# Fitting a minibinder to PRTRC system protein B

A tryptophan sits on a strand of PRTRC system protein B from Paenibacillus, at a site that also takes in a helix and several loops. An 82-residue minibinder faces this surface with two helices of its own. All structures and outcomes here come from computation, not from experiment.

Target: MNKGIVKYIRMEKSKKEIVVCSVPKQKWDMYYYNDPLEKIGHPHLLFVYLIDMKSRRVDQMFCFAVKQSRISSDTELFKYPYANVTNGSVCMGGNSLPTITDINQCATLHNLFFGSPSTNCYFDGHRNTSGITELRELYSKMQDTDFPDAWLLTEKITIQQLLEKQTKI

Starting binder: GLLSDEEQGRQMRRIMRHYFRAAERRHRASSAAGRRRRSEGERVALFRKFLSLLGERIYDIMKTPRSDAELEAIVEAILDQI

Folding the sequences together gives this model.
């Protein structure tokens, strides 16, 4: 299993696979519409992919922030602090994700998220505690700047609770 | 297996630089007056289509470091599909 994959669950009854990928805290190049943004500070992220075993398509993609470097079932989930994510669910704006024939592909899919045009969708100024309510202003402030983990807002669930909800029979 | 997350990010940035350069060049070549500007929506739509096609190749691309010539060729091949 690739280094970025921290959990794999095969759900035989529902015919789905869940892959949890860890993307360490770092600064990412992004795009606000077509405007390049350099080195935008991000917390440690978890990406969660729900894969339909028959079609091999990713049915759902989640993105959460975490404060822990080591991921366990009890790890608390925090809101992705920027845009295009609501209730953890990622909106790719109509972009399709590739079919997954090798679960190690999941360790590269975050590049498609960061490479996708960021918009104002789901950014209401309440995704973090920075007090900055305009996304362009937040991005400007976060250029080449480590993301302050103190700004993260809890989703009030753990990774285990998220996974239990997704594995509900 | 895969490049480190840092190496992937750097390579992704290079891919996107090639994309923006190629997209602009192709727009200029196809414009009747050479001055017609694309709308923001048209630019975003092309960008999203490019990313969807790139997604089919991203796993293989991120297994090894690639030269700028190779990345440019990949970008041009994807754009030819659009």

Each variant is compared with the parent sequence, the best design so far. Substitutions are always in the binder.

1. What happens with Glu6 to Asp, Arg43 to Gln and Ile58 to Val? The original residues graze the target's Gln26, Asn34, and Thr108 and Leu112, respectively. Prediction: the modelled interface deteriorates. Val58 packs on Thr108, but the other two make no steady contact, and binder Phe47 loses target Tyr31. All three side chains are shorter, so lost reach may matter.

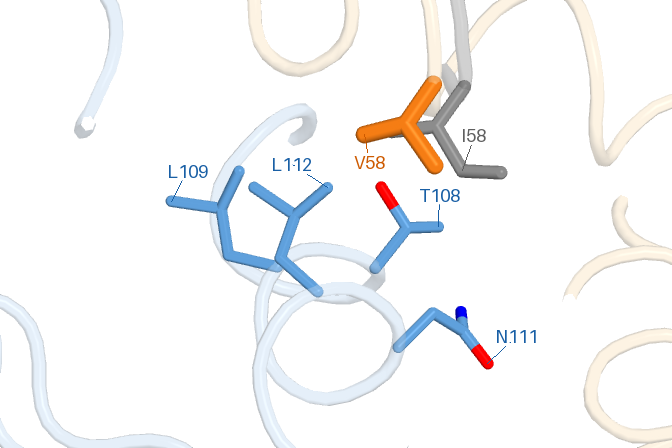
Ile58 to Val near target Thr108 and Leu112, with the old side chain gray, the new one orange and target residues blue. Only one of the repeated predictions is pictured each time, with dashes for its possible hydrogen bonds; only those that persist from model to model count as bonds in the text.

2. How do Arg13 to Glu, Met16 to Tyr and Glu40 to Val fare? Arg13 forms a salt bridge with target Asp29, Met16 rests on Tyr31, and Glu40 brushes Tyr33 and Asn34. Prediction: the modelled interface deteriorates sharply. Tyr16 hydrogen bonds to the target's Gly115 backbone, and Val40 hardly reaches Asn34. Glu13 puts a negative charge beside Asp29, making repulsion a likely, though not isolated, cause.

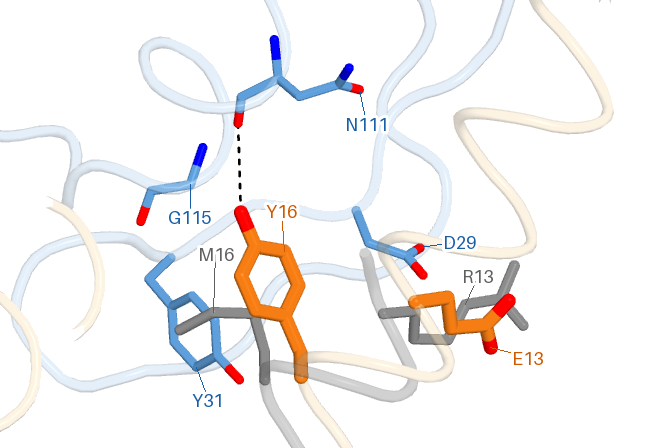
Met16 to Tyr and Arg13 to Glu, with target Asp29, Tyr31 and Gly115.

3. What does Gly9 to Asn do? This first-helix glycine only skims target Trp28 and Asn111. Prediction: little changes in the modelled interface. Asn9 packs on Trp28 and hydrogen bonds to the Lys27 backbone, while binder Tyr59 loses its packing on target Asp102, perhaps offsetting the gain. The parent stays.

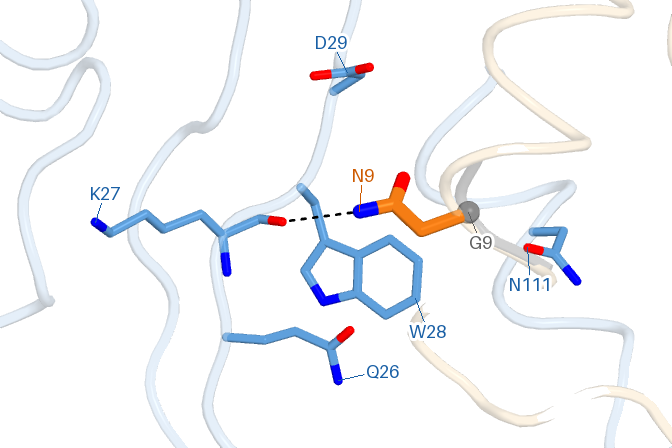
Gly9 to Asn beside target Lys27, Trp28 and Asn111.

4. What about Leu54 to Ser? This second-helix leucine has only a glancing contact with target Leu112. Prediction: the modelled interface holds about level. Ser54 makes no steady contact and the binder shifts, losing contacts with target Thr108 and Asn111 while its Asp5 gains a salt bridge to target Lys3. Leu54 seems to contribute little here, and the parent is retained.

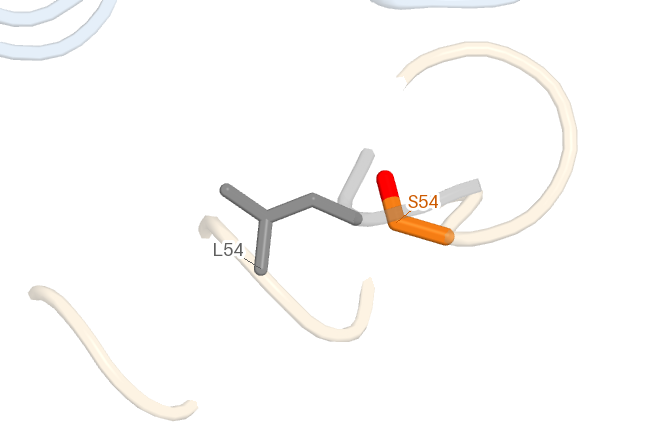
Leu54 to Ser, with the old binder laid onto the new pose and no target residue close enough to draw.

5. What follows from Glu6 to Ile, Gln8 to Glu and Arg48 to Met? Glu6 grazes target Gln26, and Gln8 hydrogen bonds to Asn111. Arg48 bonds to the Met92 backbone and lies against Gly93, Asn95 and Pro117. Prediction: together they make the modelled interface deteriorate. In a shifted pose, Ile6 still grazes Gln26, and Glu8 pairs with target Lys3 and bonds to His110 and Asn111. Met48 keeps only Gly93, so losing arginine's reach and hydrogen bonding may outweigh those gains.

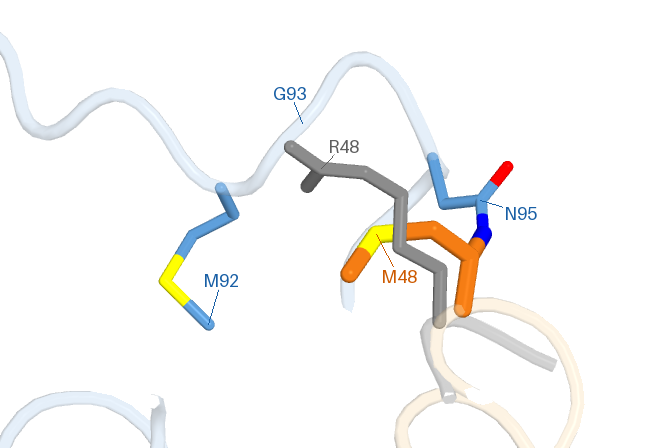
Arg48 to Met near target Met92, Gly93 and Asn95, with the old binder laid onto the new pose.

6. How does the first helix respond to Asp5 to Ser, Gln8 to Leu and Met16 to Tyr? Asp5 lightly touches the target around Pro24, Trp28 and His110, Gln8 bonds to Asn111, and Met16 packs on Tyr31. Prediction: the modelled interface deteriorates severely. No reliable binding arrangement emerges, so contacts cannot explain the result, although a leucine side chain could not make Gln8's hydrogen bond.

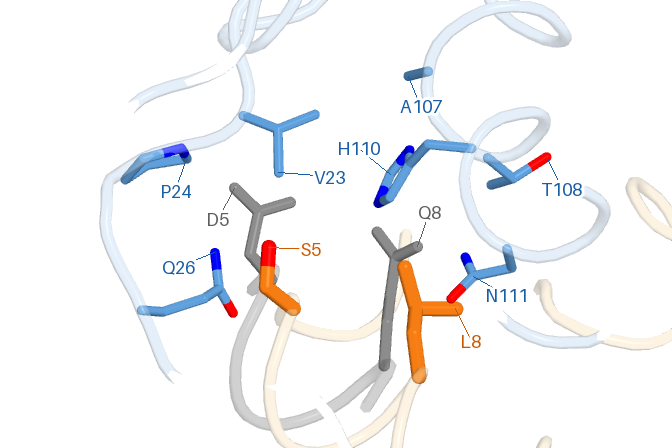
Asp5 to Ser and Gln8 to Leu, with target Pro24, Gln26, His110 and Asn111.

7. What is the effect of Asp5 to Asn alone? Asp5 sits loosely against the target's Ser22 to Pro24 stretch, Gln26, Trp28 and His110. Prediction: a large deterioration of the modelled interface. Asn5 packs on Thr108 and bonds to His110, but the binder moves, and its Gln8 and Met12 both lose target Asn111. That repositioning may be the cost.

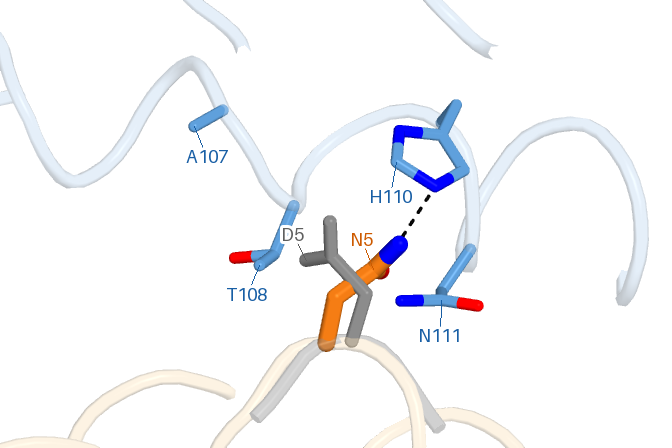
Asp5 to Asn near target Thr108, His110 and Asn111, with the old binder laid onto the new pose.

8. What comes of Leu2 to Ser? From the binder's opening loop, Leu2 packs against target Asn2, Ala107 and Thr108. Prediction: the modelled interface deteriorates greatly. Ser2 holds no steady contact, and new polar contacts from binder Glu56 do not compensate. The leucine probably anchors this end by covering nonpolar surface that a small, polar serine cannot.

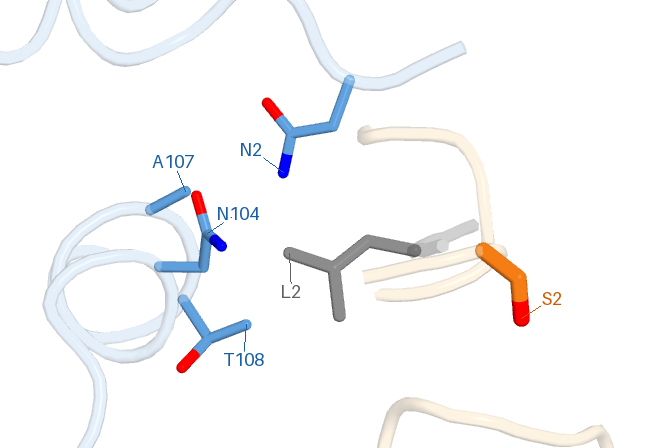
Leu2 to Ser beside target Asn2, Ala107 and Thr108.

9. How does the second helix take Phe47 to Val, Glu56 to Met and Met62 to Lys? Phe47 spans target Tyr31 and Pro117, Glu56 rests on Pro98, and Met62 on Thr108. Prediction: here the modelled interface deteriorates markedly. Met56 keeps Pro98 and Lys62 touches Thr108 and Asn111, but Val47 reaches only Pro117, and binder Tyr59 loses its bond to target Asp102. Valine may be too short, though the other substitutions could share the blame.

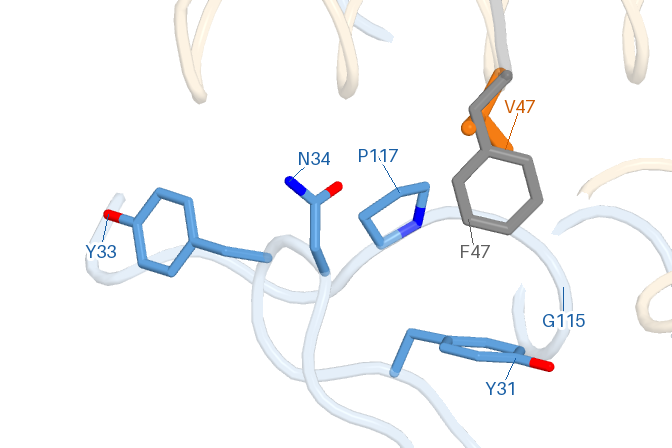
Phe47 to Val, with target Tyr31 and Pro117.

10. What does Glu40 to Arg bring? Glu40, on the second helix, just brushes target Tyr33 and Asn34. Prediction: the modelled interface improves, and this variant becomes the parent sequence. Arg40 itself makes no steady contact, so the contacts offer no direct explanation. The pose shifts: binder Asp5 gains a bond to target Gln26 and Met12 meets Gly115, while Arg13 loses its salt bridge to Asp29.

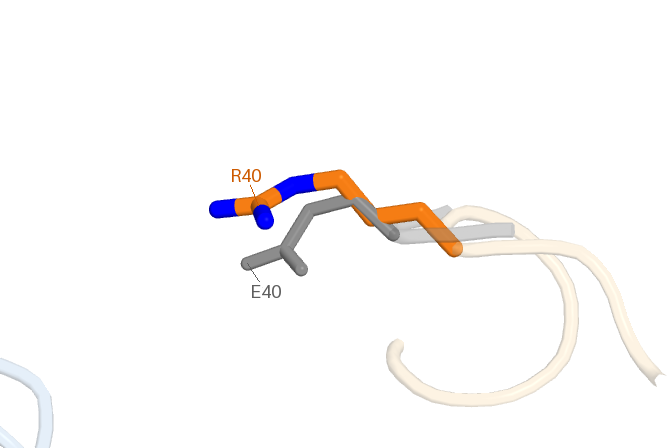
Glu40 to Arg, with the old binder laid onto the new pose and no target residue near enough to show.

11. What happens with Ile58 to Met? In the new parent, Ile58 packs on target Thr108. Prediction: the modelled interface is essentially unchanged. Met58 also reaches Asn111 and Leu112, but burying a more flexible chain may yield little net benefit. Ile58 stays.

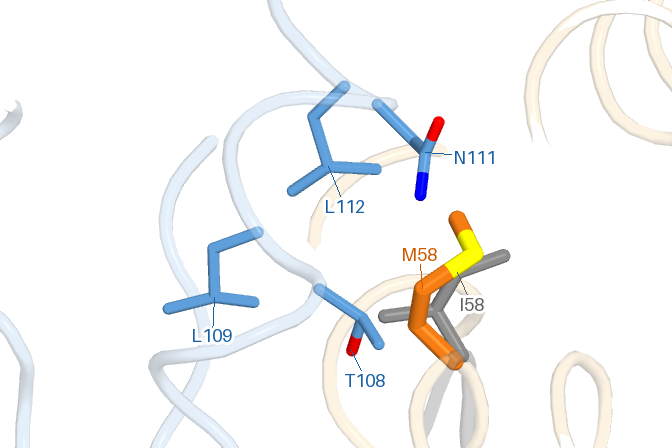
Ile58 to Met against target Thr108, Asn111 and Leu112.

12. How does Gly9 to Asn behave alongside Arg40? Gly9 still only skims target Trp28 and Asn111. Prediction: no appreciable change in the modelled interface. Asn9 packs on Trp28 and Asp29 and bonds to the Asp29 backbone, while binder Phe20 loses target Tyr31. These may cancel out, and the substitution is not kept.

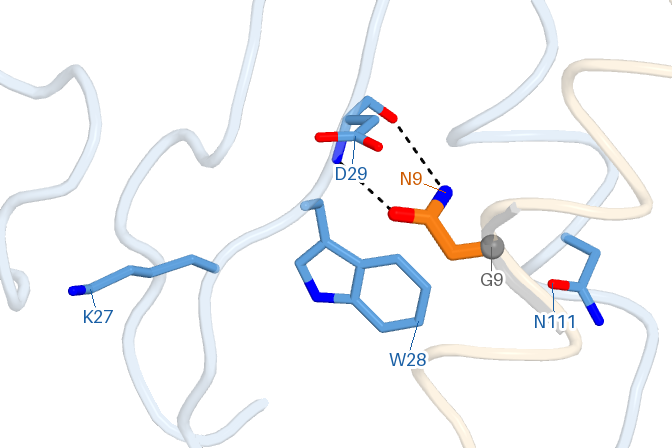
Gly9 to Asn near target Trp28 and Asp29.

13. What about Arg13 to Glu, Leu54 to Ile and Tyr59 to Phe? Arg13 now packs on target Asp29 and Tyr31, bonds to the Met30 and Leu37 backbones, and pairs with Glu38. Leu54 rests on Leu112, and Tyr59 contacts Asn104, Gln105 and Thr108. Prediction: the modelled interface deteriorates steeply. The binder shifts, Ile54 scarcely touches Leu112, and Phe59 lies against Pro98, Ile100 and Gln105. Glu13 again faces Asp29, so charge repulsion is a plausible contributor.

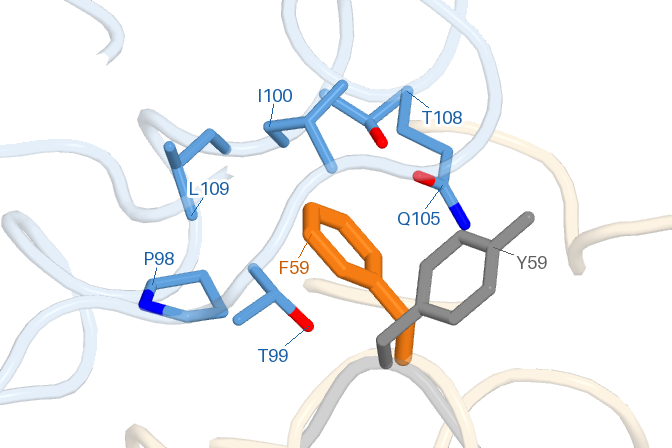
Tyr59 to Phe near target Pro98, Ile100 and Gln105, with the old binder laid onto the new pose.

14. What results from Asp5 to Pro, Glu24 to Asp and Ser31 to Arg? Asp5 bonds to target Gln26 and packs on it and Trp28, while the other two have no steady target contact. Prediction: the modelled interface stays much the same. Pro5 packs on target Pro24 and bonds to Gln26 through its backbone, and Asp24 and Arg31 remain unengaged. Position 5 apparently does not need a charge. The parent is unchanged.

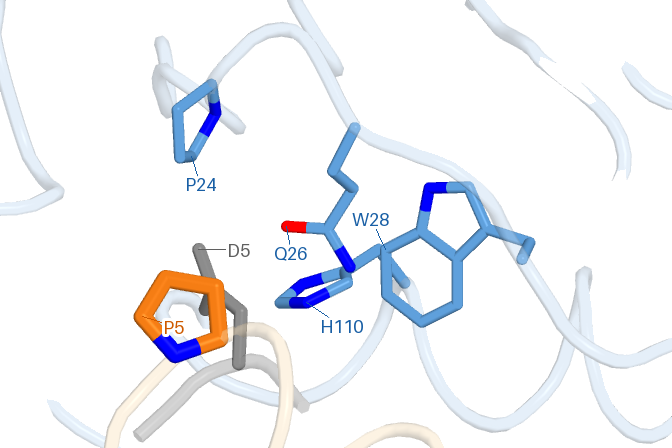
Asp5 to Pro, with target Pro24, Gln26 and Trp28.

15. How do Asp5 to Tyr, Gly9 to Asn and Phe47 to Met fare? Asp5 contacts target Gln26 and Trp28, Gly9 grazes Trp28 and Asn111, and Phe47 packs on Ser116 and Pro117. Prediction: the modelled interface improves, and all three are carried forward. Tyr5 packs on Pro24, Trp28 and His110 and bonds to the Ser22 backbone. Asn9 packs on Trp28 and bonds to both the backbone and side chain of Asp29, while Met47 spans Tyr31 and Pro117. Asn9 alone made little difference, so the gain probably involves the broad tyrosine ring, the flexible methionine or the combination.

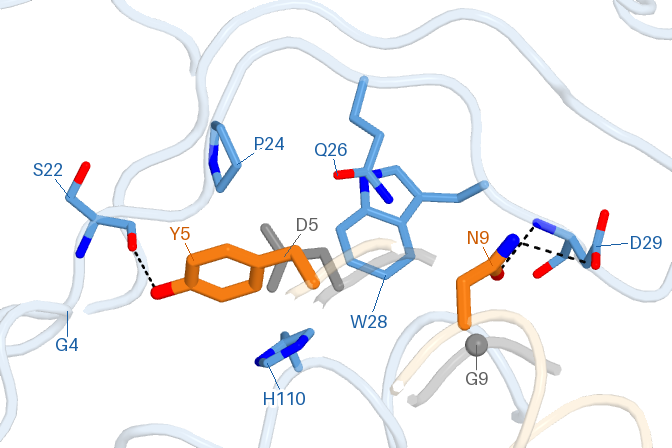
Asp5 to Tyr and Gly9 to Asn, with target Ser22, Pro24, Trp28, Asp29 and His110.

This last variant is the best overall. With Tyr5, Asn9, Arg40 and Met47, its confidently modelled interface is greatly improved over the start.

Final binder: GLLSYEEQNRQMRRIMRHYFRAAERRHRASSAAGRRRRSRGERVALMRKFLSLLGERIYDIMKTPRSDAELEAIVEAILDQI

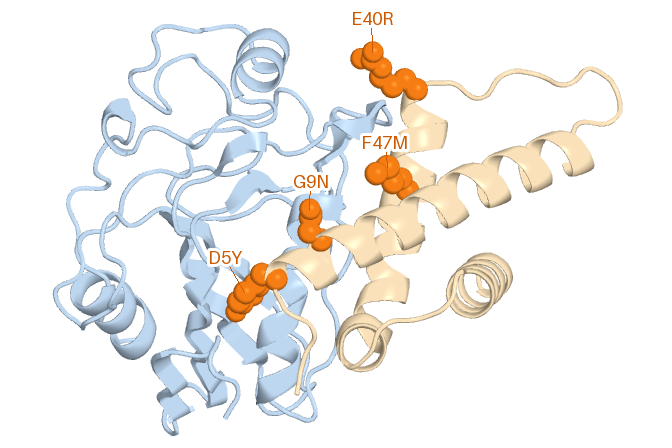
The final complex, with the target pale blue, the binder pale orange and side chains that differ from the start as orange spheres.

What does this target want? The clearest predicted preferences, from single substitutions, are a hydrophobic leucine at binder position 2 against target Thr108, and arginine over glutamate at 40, for reasons that remain unclear.

Combined substitutions give more tentative guidance. On the first helix, the predictions favor an aromatic ring at 5 against target Pro24, Trp28 and His110, a hydrogen-bonding residue at 8 for Asn111, arginine at 13 near Asp29 and Glu38, and methionine at 16 on Tyr31. Asparagine fits at 9 but adds little alone. On the second helix, they favor a long nonpolar chain at 47 between target Tyr31 and Pro117, arginine at 48 along the Gly93 loop, and tyrosine at 59 by Asn104 and Gln105. Positions 54 and 58 tolerate some change.

The predictions argue against serine at 2 and asparagine at 5 and, less certainly, against an acid at 13, tyrosine at 16 and valine at 47.